# Problems and Solutions: Fitting a Minibinder to a TPR Repeat Protein

## The starting design and how it sits

The target is a bacterial TPR repeat protein, built from helices that pack side by side into a scaffold. The binder is a 63-residue minibinder. Every structure and every outcome here comes from a prediction model; nothing is measured at the bench.

Target sequence: MAVSDIMLAARLNDQAELFREKGRYDEAEPLYKQALAIFAKARGFDHPSVALALTDLAELYTLQNRYDEAEPLYQRALVIWKKAVGPHHPDIVQSLNSLANLYSVQGRYAEAEPLYKRAIAIFEKSLGANHPSVASALDNLASIYKAEARYAEAEPLYKTALAIREKSLGPDHPDVARSRDNLAGLPGAQ

Starting binder sequence: MKKYPGSKEVQLYYLLKDIAKLIRDNPDNYKDLSEEDKKFLISFGKRIKKFFDENGLEFNLFQ

In silico complex, binder last:
């Protein structure tokens, strides 16, 4: 029955995560695949449970540098979430970030940039420009500009993220210190 | 203190809502679960609710 199958898949997914956290990737993979197959059979290929399973399997592949295997899974998960909650809903941001991160670790910055920009726009509109999640989204974009030596473009993003965090968290918060470190890591930092 | 999760717990919440709806539509879906499955469902729901409460997010399985 559908609930029993969903529960089995959820338990398999949790077991896979435990193996993944321990670095036992070859033991995690078959469990993630089993969970994906059960979710797909029980709920259909367009259901959010499938997107969750696709994301977890793609993350495992990314940790193993199996980027060609991860990419179509993240792309499919993003399509599913866009259909489920709408293309402008903040709940798609995890999928945007996951795919953008996959591109970033491969040095594919031109492909990562629009995804990070989209995440910023969604969070600004849904949460307000001064929300800490906006600061995190700005950091992601700034980091790829920094990796490309586009320091003039990275600097204002890191400055904005710092200002948000100082205002919302206070000057002594560890996240504020990290924001200051991001700025200090740019050439010519004074 | 509120963080928008943008996280796996938000994705797991959609799964929990799906399970809750299936049980509402046919309560035998819960009664026929093994005791292991019932325990897992309770701990699963508690984990997600804890995350939502800590982040000021609305937790509602009946919509």

The binder lays three helices and a leading loop on the target. In the loop, Tyr4 packs against target residues Pro90, Phe123 and Leu127 and hydrogen-bonds to Asp91. Helix 1 carries most of the interface: Lys8 pairs with Glu17 and Asp56, Tyr14 packs on Trp81 and Val85, Leu15 meets Ile6 and Phe39, and Asp18 pairs with Arg43. On helix 3, Glu36 and Asp37 face the target's Arg11, Phe40 packs around Met7 and Ala10, and Arg47 pairs with Asp14.

Each candidate below changes the parent, meaning the best design so far.

## Lys2Ile/Arg47Thr

Problem: In the parent, Lys2 sits in the loop without a steady target contact, while Arg47 on helix 3 forms a salt bridge with the target's Asp14. Determine whether predicted binding rises after Lys2Ile/Arg47Thr.

Solution: No, it is predicted to fall, and the parent stays. Ile2 only grazes Leu169, and Thr47 finds no steady partner. Tyr4 also loses its packing on Pro90 and Leu127. A likely factor is that threonine has no charge to offer Asp14, though the two mutations are not separated.

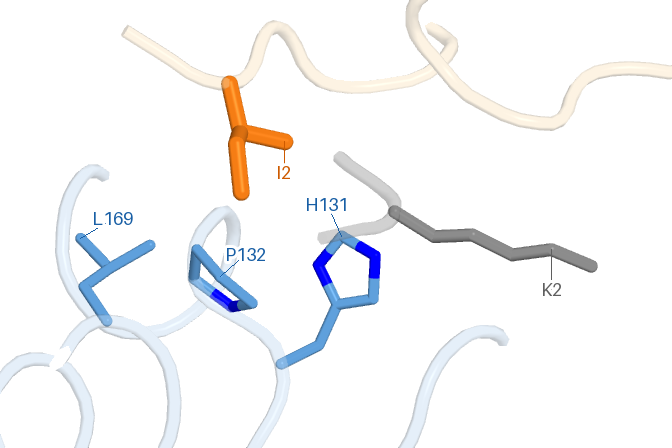
Close-up of Lys2Ile near target residues His131, Pro132 and Leu169, with the old side chain in gray, the new one in orange and the target in blue. Each close-up shows one of several predicted models, with close polar atoms joined by dashes; the text goes by what most predictions agree on, which may be fewer bonds.

## Lys2Arg/Leu12Thr

Problem: Lys2 again starts without a steady contact. Leu12, on helix 1, packs on the target's Leu52. Assuming the Lys2Arg/Leu12Thr variant were built, would it be expected to beat the parent at binding the target?

Solution: Probably not; the prediction has it falling short, so the parent stays. The backbone of Arg2 gains a hydrogen bond to His131, but Thr12 touches nothing steadily. Nearby, Lys8 swaps Asp56 for Asp14 and Gln11 loses its packing on Trp81. Threonine is smaller and more polar than leucine, which probably suits Leu52 poorly.

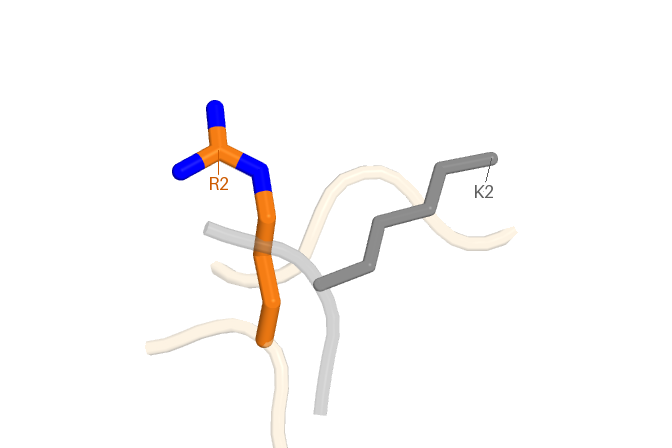
Close-up of Lys2Arg, with no target residue close enough to be drawn.

## Tyr4Phe/Asp18Pro

Problem: Tyr4 packs on Pro90, Phe123 and Leu127 and hydrogen-bonds to Asp91. Asp18, on helix 1, pairs with Arg43 and also hydrogen-bonds to and packs on His47. If Tyr4Phe/Asp18Pro went into the binder, would the predicted complex be more or less stable?

Solution: Much less stable, by prediction; the parent stays. Phe4 merely brushes Ser133, and Pro18 packs on Arg43 without the salt bridge. Both new residues lack the polar group that served the old one, which may explain part of the loss. How much each mutation costs remains unknown.

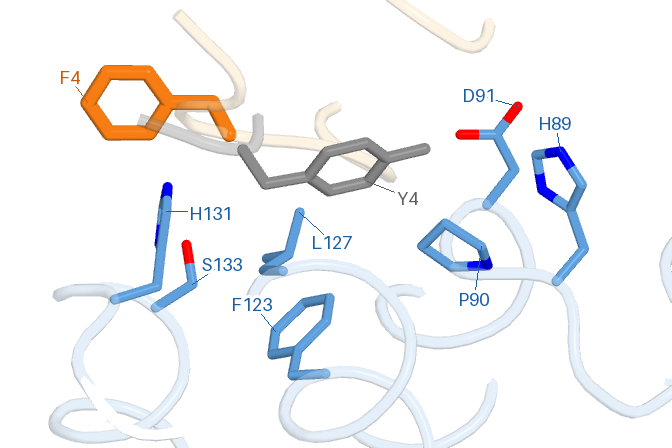
Close-up of Tyr4Phe with target residues His89, Pro90, Asp91, Phe123, Leu127, His131 and Ser133.

## Gln11Glu/Asp37Pro

Problem: Gln11, on helix 1, packs on Trp81 and hydrogen-bonds to Gln94. Asp37, on helix 3, packs on Met7 and forms a salt bridge with Arg11. Does Gln11Glu/Asp37Pro strengthen the predicted binding of the binder to the target?

Solution: No, predicted binding gets much weaker, and the parent stays. The model no longer places the binder with confidence, so there are no new contacts to read. Proline cannot supply the negative charge that faces Arg11, a plausible contributor; the share owed to Glu11 is unclear.

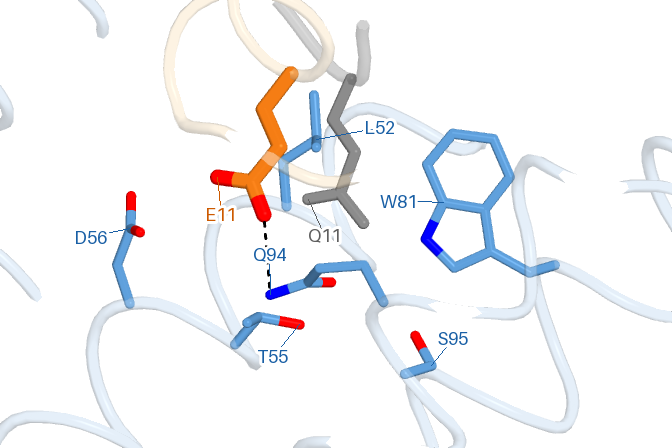
Close-up of Gln11Glu with target residues Leu52, Thr55, Asp56, Trp81, Gln94 and Ser95.

## Gly6Pro/Glu36Asp

Problem: Gly6, in the loop, just grazes Gln94. Glu36, at helix 3, forms a salt bridge with Arg11. If we make Gly6Pro/Glu36Asp, do we lose predicted affinity?

Solution: No, affinity is predicted to be kept, at about the parent's level. With no gain, the parent stays. Pro6 lightly touches Asn97 instead, and Asp36 now reaches Arg11 through a backbone hydrogen bond. Asp32 gives up its packing on Met1. Perhaps the neighboring Asp37, also negative, helps to hold Arg11.

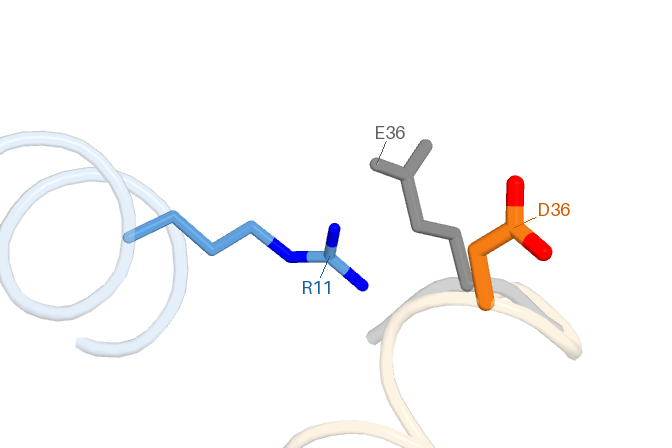
Close-up of Glu36Asp with target residue Arg11.

## Pro5Gly/Leu22Asp

Problem: Pro5, in the loop, has no steady target contact. Leu22, toward the end of helix 1, packs on Val3. Determine whether predicted binding rises after Pro5Gly/Leu22Asp.

Solution: Yes, it is predicted to rise, and both mutations carry forward into a new parent. Gly5 forms a backbone-to-backbone hydrogen bond with Gln94. Asp22 hydrogen-bonds to Ser4 and forms a salt bridge with Arg43. Some contacts are lost, including Tyr4 on Phe123. The negative charge of Asp22 beside positive Arg43 is a reasonable explanation, but the two mutations arrive together.

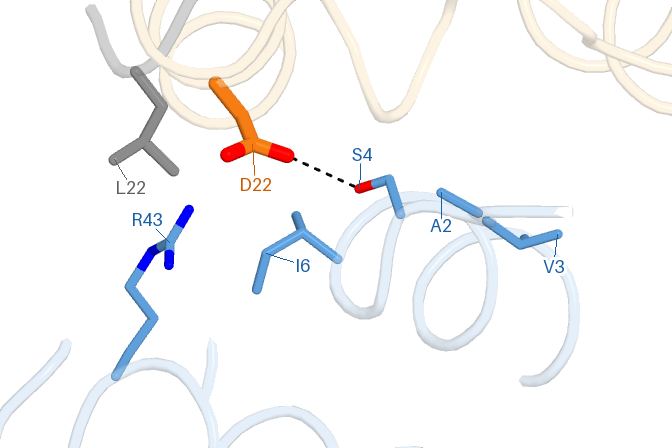
Close-up of Leu22Asp with target residues Ala2, Val3, Ser4, Ile6 and Arg43.

## Ile19Lys/Asn29Thr

Problem: In the new parent, Ile19 on helix 1 lightly touches Ile6 and Ala10, and Asn29 on helix 2 packs on Ser4. Assuming the Ile19Lys/Asn29Thr variant were built, would it be expected to beat the parent?

Solution: Probably not; it is predicted to fall far short, and the parent stays. No trustworthy placement emerges, so the new contacts cannot be described. A charged lysine facing nonpolar Ile6 and Ala10 is a likely source of trouble, though Asn29Thr cannot be cleared.

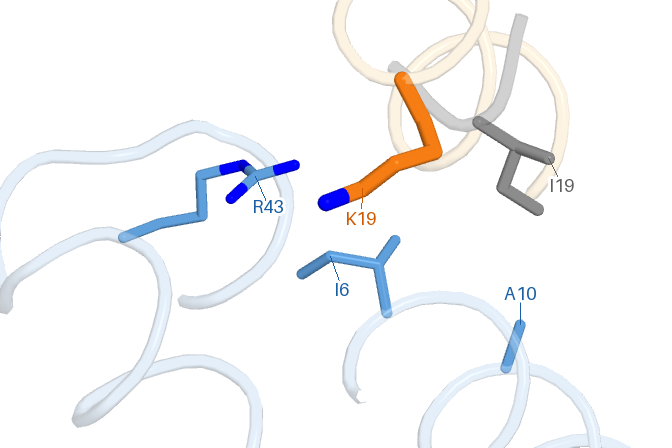
Close-up of Ile19Lys, laid onto the earlier design's pose, with target residues Ile6, Ala10 and Arg43.

## Lys2Arg/Lys8His

Problem: Lys2 now brushes Ser133 and Asp175. Lys8, on helix 1, bridges to Glu17 and Asp56, with the target's like-charged Arg20 nearby. If Lys2Arg/Lys8His went into the binder, would the predicted complex be more or less stable?

Solution: Less stable, by prediction; the parent stays. His8 keeps only a hydrogen bond to Asp56, and Arg2 touches nothing steadily. The binder shifts on the target, and Tyr4 loses Leu127 and Ser133. Histidine is a weaker bearer of positive charge than lysine, which may matter between two acidic residues.

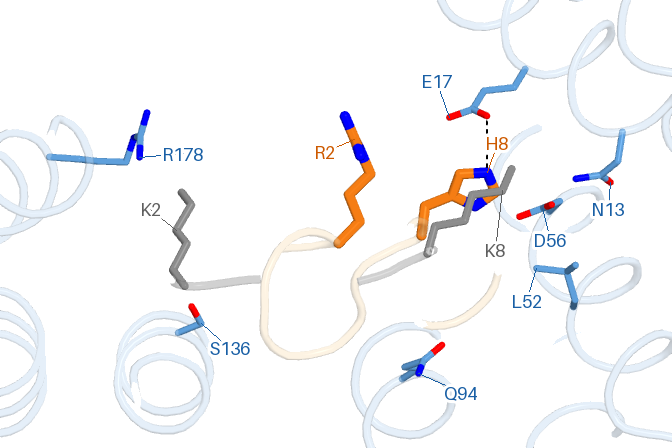
Close-up of Lys8His and Lys2Arg with target residues Asn13, Glu17, Leu52, Asp56, Gln94, Ser136 and Arg178.

## Tyr4Ala/Arg47Ala

Problem: Tyr4 packs on Leu127, and its backbone hydrogen-bonds to Ser133. Arg47 now pairs with Glu17. Does Tyr4Ala/Arg47Ala strengthen the predicted binding of the binder to the target?

Solution: No, predicted binding gets much weaker, and the parent stays. The model finds no reliable placement. Alanine offers neither the bulk of tyrosine nor the charge of arginine, so both sites plausibly suffer; the pairing hides which matters more.

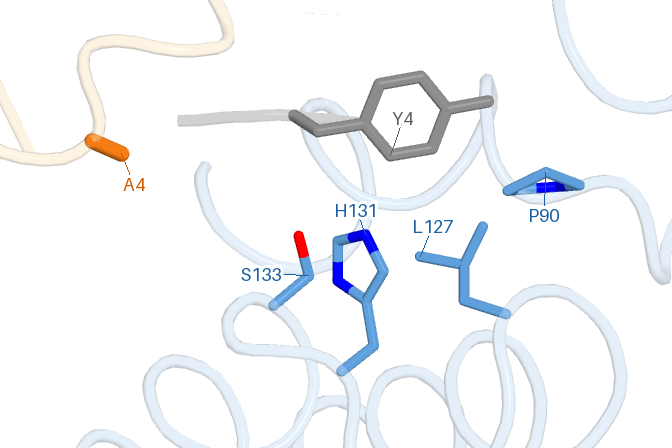
Close-up of Tyr4Ala, laid onto the earlier design's pose, with target residues Pro90, Leu127, His131 and Ser133.

## Gly6Gln/Arg47Asn

Problem: Gly6 makes slight contact with Gln94 and Phe123, while Arg47 forms its salt bridge with Glu17. If we make Gly6Gln/Arg47Asn, do we lose predicted affinity?

Solution: Yes, affinity is predicted to fall sharply, and the parent stays. Again the placement is too uncertain to yield contacts. Asparagine cannot replace arginine's charge, and glutamine is far bulkier than glycine. Either could contribute, and this candidate does not tell them apart.

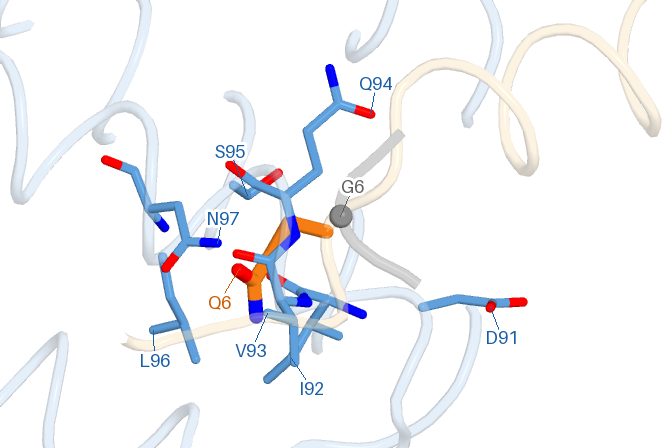
Close-up of Gly6Gln, laid onto the earlier design's pose, with target residues Asp91, Ile92, Val93, Gln94, Ser95, Leu96 and Asn97.

## Ser7Asn/Asp18Glu

Problem: Ser7, in the loop, brushes Gln94. Asp18 pairs with Arg43, packs on His47 and hydrogen-bonds to Ser49. Determine whether predicted binding rises after Ser7Asn/Asp18Glu.

Solution: No, it is predicted to fall, and the parent stays. Asn7 touches Gln94 as lightly as before. Glu18 keeps the salt bridge and the packing, and swaps the hydrogen bond to Ser49 for one to His47. Val10 loses Asp91, while Tyr4 regains Phe123. Glutamate's extra length may fit less well, but the contacts alone do not settle it.

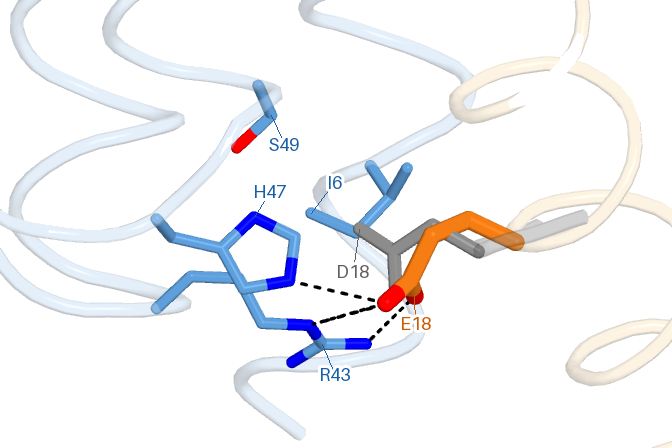
Close-up of Asp18Glu with target residues Ile6, Arg43, His47 and Ser49.

## Gln11Met/Asp18Asn

Problem: Gln11 packs on Trp81 and Gln94 and hydrogen-bonds to Gln94. Asp18 holds Arg43, His47 and Ser49 as before. Assuming the Gln11Met/Asp18Asn variant were built, would it be expected to beat the parent?

Solution: Probably not; it is predicted to fall short, and the parent stays. Met11 packs on Leu52, Thr55 and Trp81 but gives up the hydrogen bond to Gln94. Asn18 only skims His47. Asparagine is neutral, so the lost charge opposite Arg43 probably contributes, despite Met11's added packing.

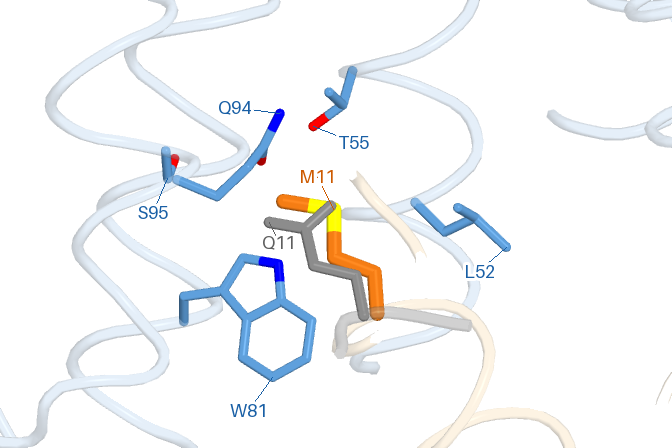
Close-up of Gln11Met with target residues Leu52, Thr55, Trp81, Gln94 and Ser95.

## Leu15Ser/Asp32Thr

Problem: Leu15, on helix 1, packs on Ala10, Phe39 and Leu52. Asp32, on helix 2, has no steady target contact. If Leu15Ser/Asp32Thr went into the binder, would the predicted complex be more or less stable?

Solution: Far less stable, by prediction; the parent stays. Confidence in the placement is lost, so no new contacts can be named. Serine is small and polar, a poor substitute for leucine among nonpolar neighbors, and this is the likelier cause.

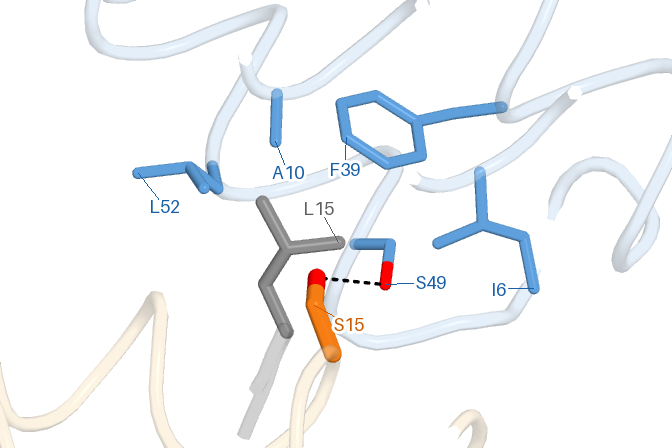
Close-up of Leu15Ser with target residues Ile6, Ala10, Phe39, Ser49 and Leu52.

## Tyr14Ala/Leu33Ser

Problem: Tyr14, on helix 1, packs on Trp81, Val85 and Asp91 and hydrogen-bonds to Asp91. Leu33, in a loop, packs on Met7. Does Tyr14Ala/Leu33Ser strengthen the predicted binding of the binder to the target?

Solution: No, predicted binding gets much weaker, and the parent stays. Ala14 scarcely reaches Trp81, and Ser33 has no steady contact. Gln11 gains a hydrogen bond to the backbone of Asp91, which evidently does not compensate. Losing tyrosine's large aromatic ring probably hurts, with an unknown share from Leu33Ser.

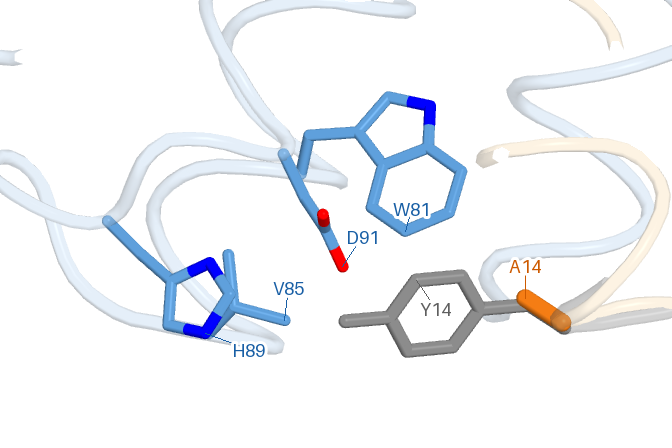
Close-up of Tyr14Ala with target residues Trp81, Val85, His89 and Asp91.

## Tyr30Phe/Gly45Arg

Problem: Tyr30, on helix 2, hydrogen-bonds to Ser4 and packs on Ser4 and Met7. Gly45, on helix 3, has no steady target contact. If we make Tyr30Phe/Gly45Arg, do we lose predicted affinity?

Solution: No, we are predicted to gain it, and both mutations carry forward into a new parent. Curiously, neither Phe30 nor Arg45 holds a steady target contact. The gains lie elsewhere: Lys3 pairs with Asp175, Tyr4 packs on Phe123, and the backbone of Gly5 hydrogen-bonds to Asn97. The contacts do not explain how the mutations bring this about.

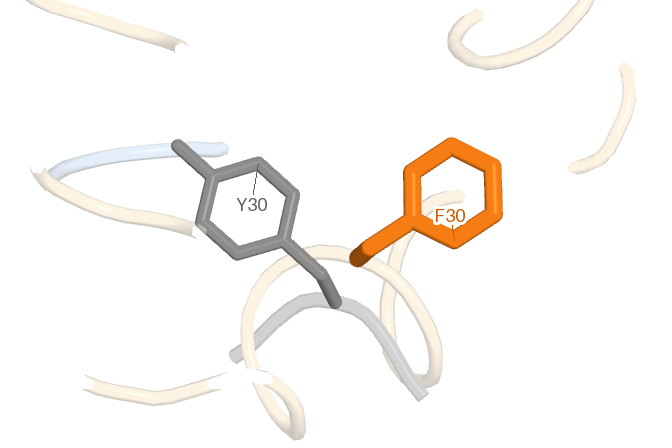
Close-up of Tyr30Phe, with no target residue close enough to be drawn.

## The best design

The last parent is the best design overall, and its predicted improvement over the start is large. It carries Pro5Gly, Leu22Asp, Tyr30Phe and Gly45Arg.

Final binder sequence: MKKYGGSKEVQLYYLLKDIAKDIRDNPDNFKDLSEEDKKFLISFRKRIKKFFDENGLEFNLFQ

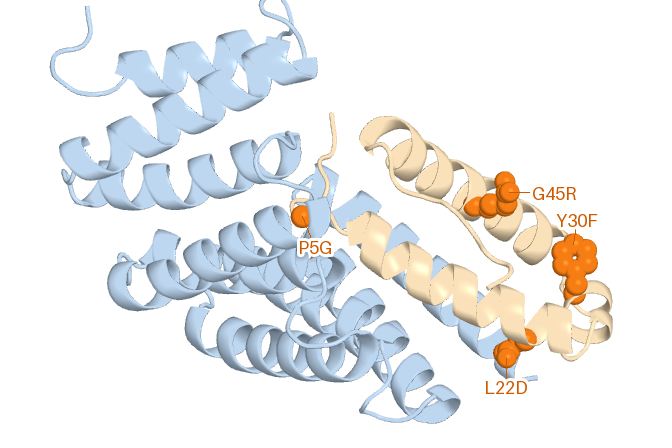
The whole final complex, with the target in pale blue, the binder in pale orange and the side chains that differ from the start as orange spheres.

## What this target wants from a binder

The predictions favor an aromatic, hydrogen-bonding residue at binder positions 4 and 14. Tyrosine serves both, near the target's Asp91, and every replacement tried falls, though always alongside a second mutation. Between them, Gln11 seems best left alone: neither a charged nor a greasy substitute helps.

Along helix 1, nonpolar side chains suit positions 12, 15 and 19, which face Leu52, Phe39, Ala10 and Ile6. Polar or charged replacements there all accompany losses.

Charge should complement the target. Lys8 and Arg47 answer acidic Glu17, Asp56 and Asp14, and every neutral swap at 47 accompanies a loss. Asp18 and Asp22 answer Arg43; at position 18, even glutamate does worse, so charge alone may not be enough. Asp37 and an acidic residue at 36 face Arg11.

In the loop, glycine at 5 is compatible with useful backbone hydrogen bonds. Position 6 appears to tolerate proline, while glutamine there is suspect but not proven harmful. Finally, Tyr30Phe/Gly45Arg is a reminder that a predicted gain can come without direct contacts at the mutated positions.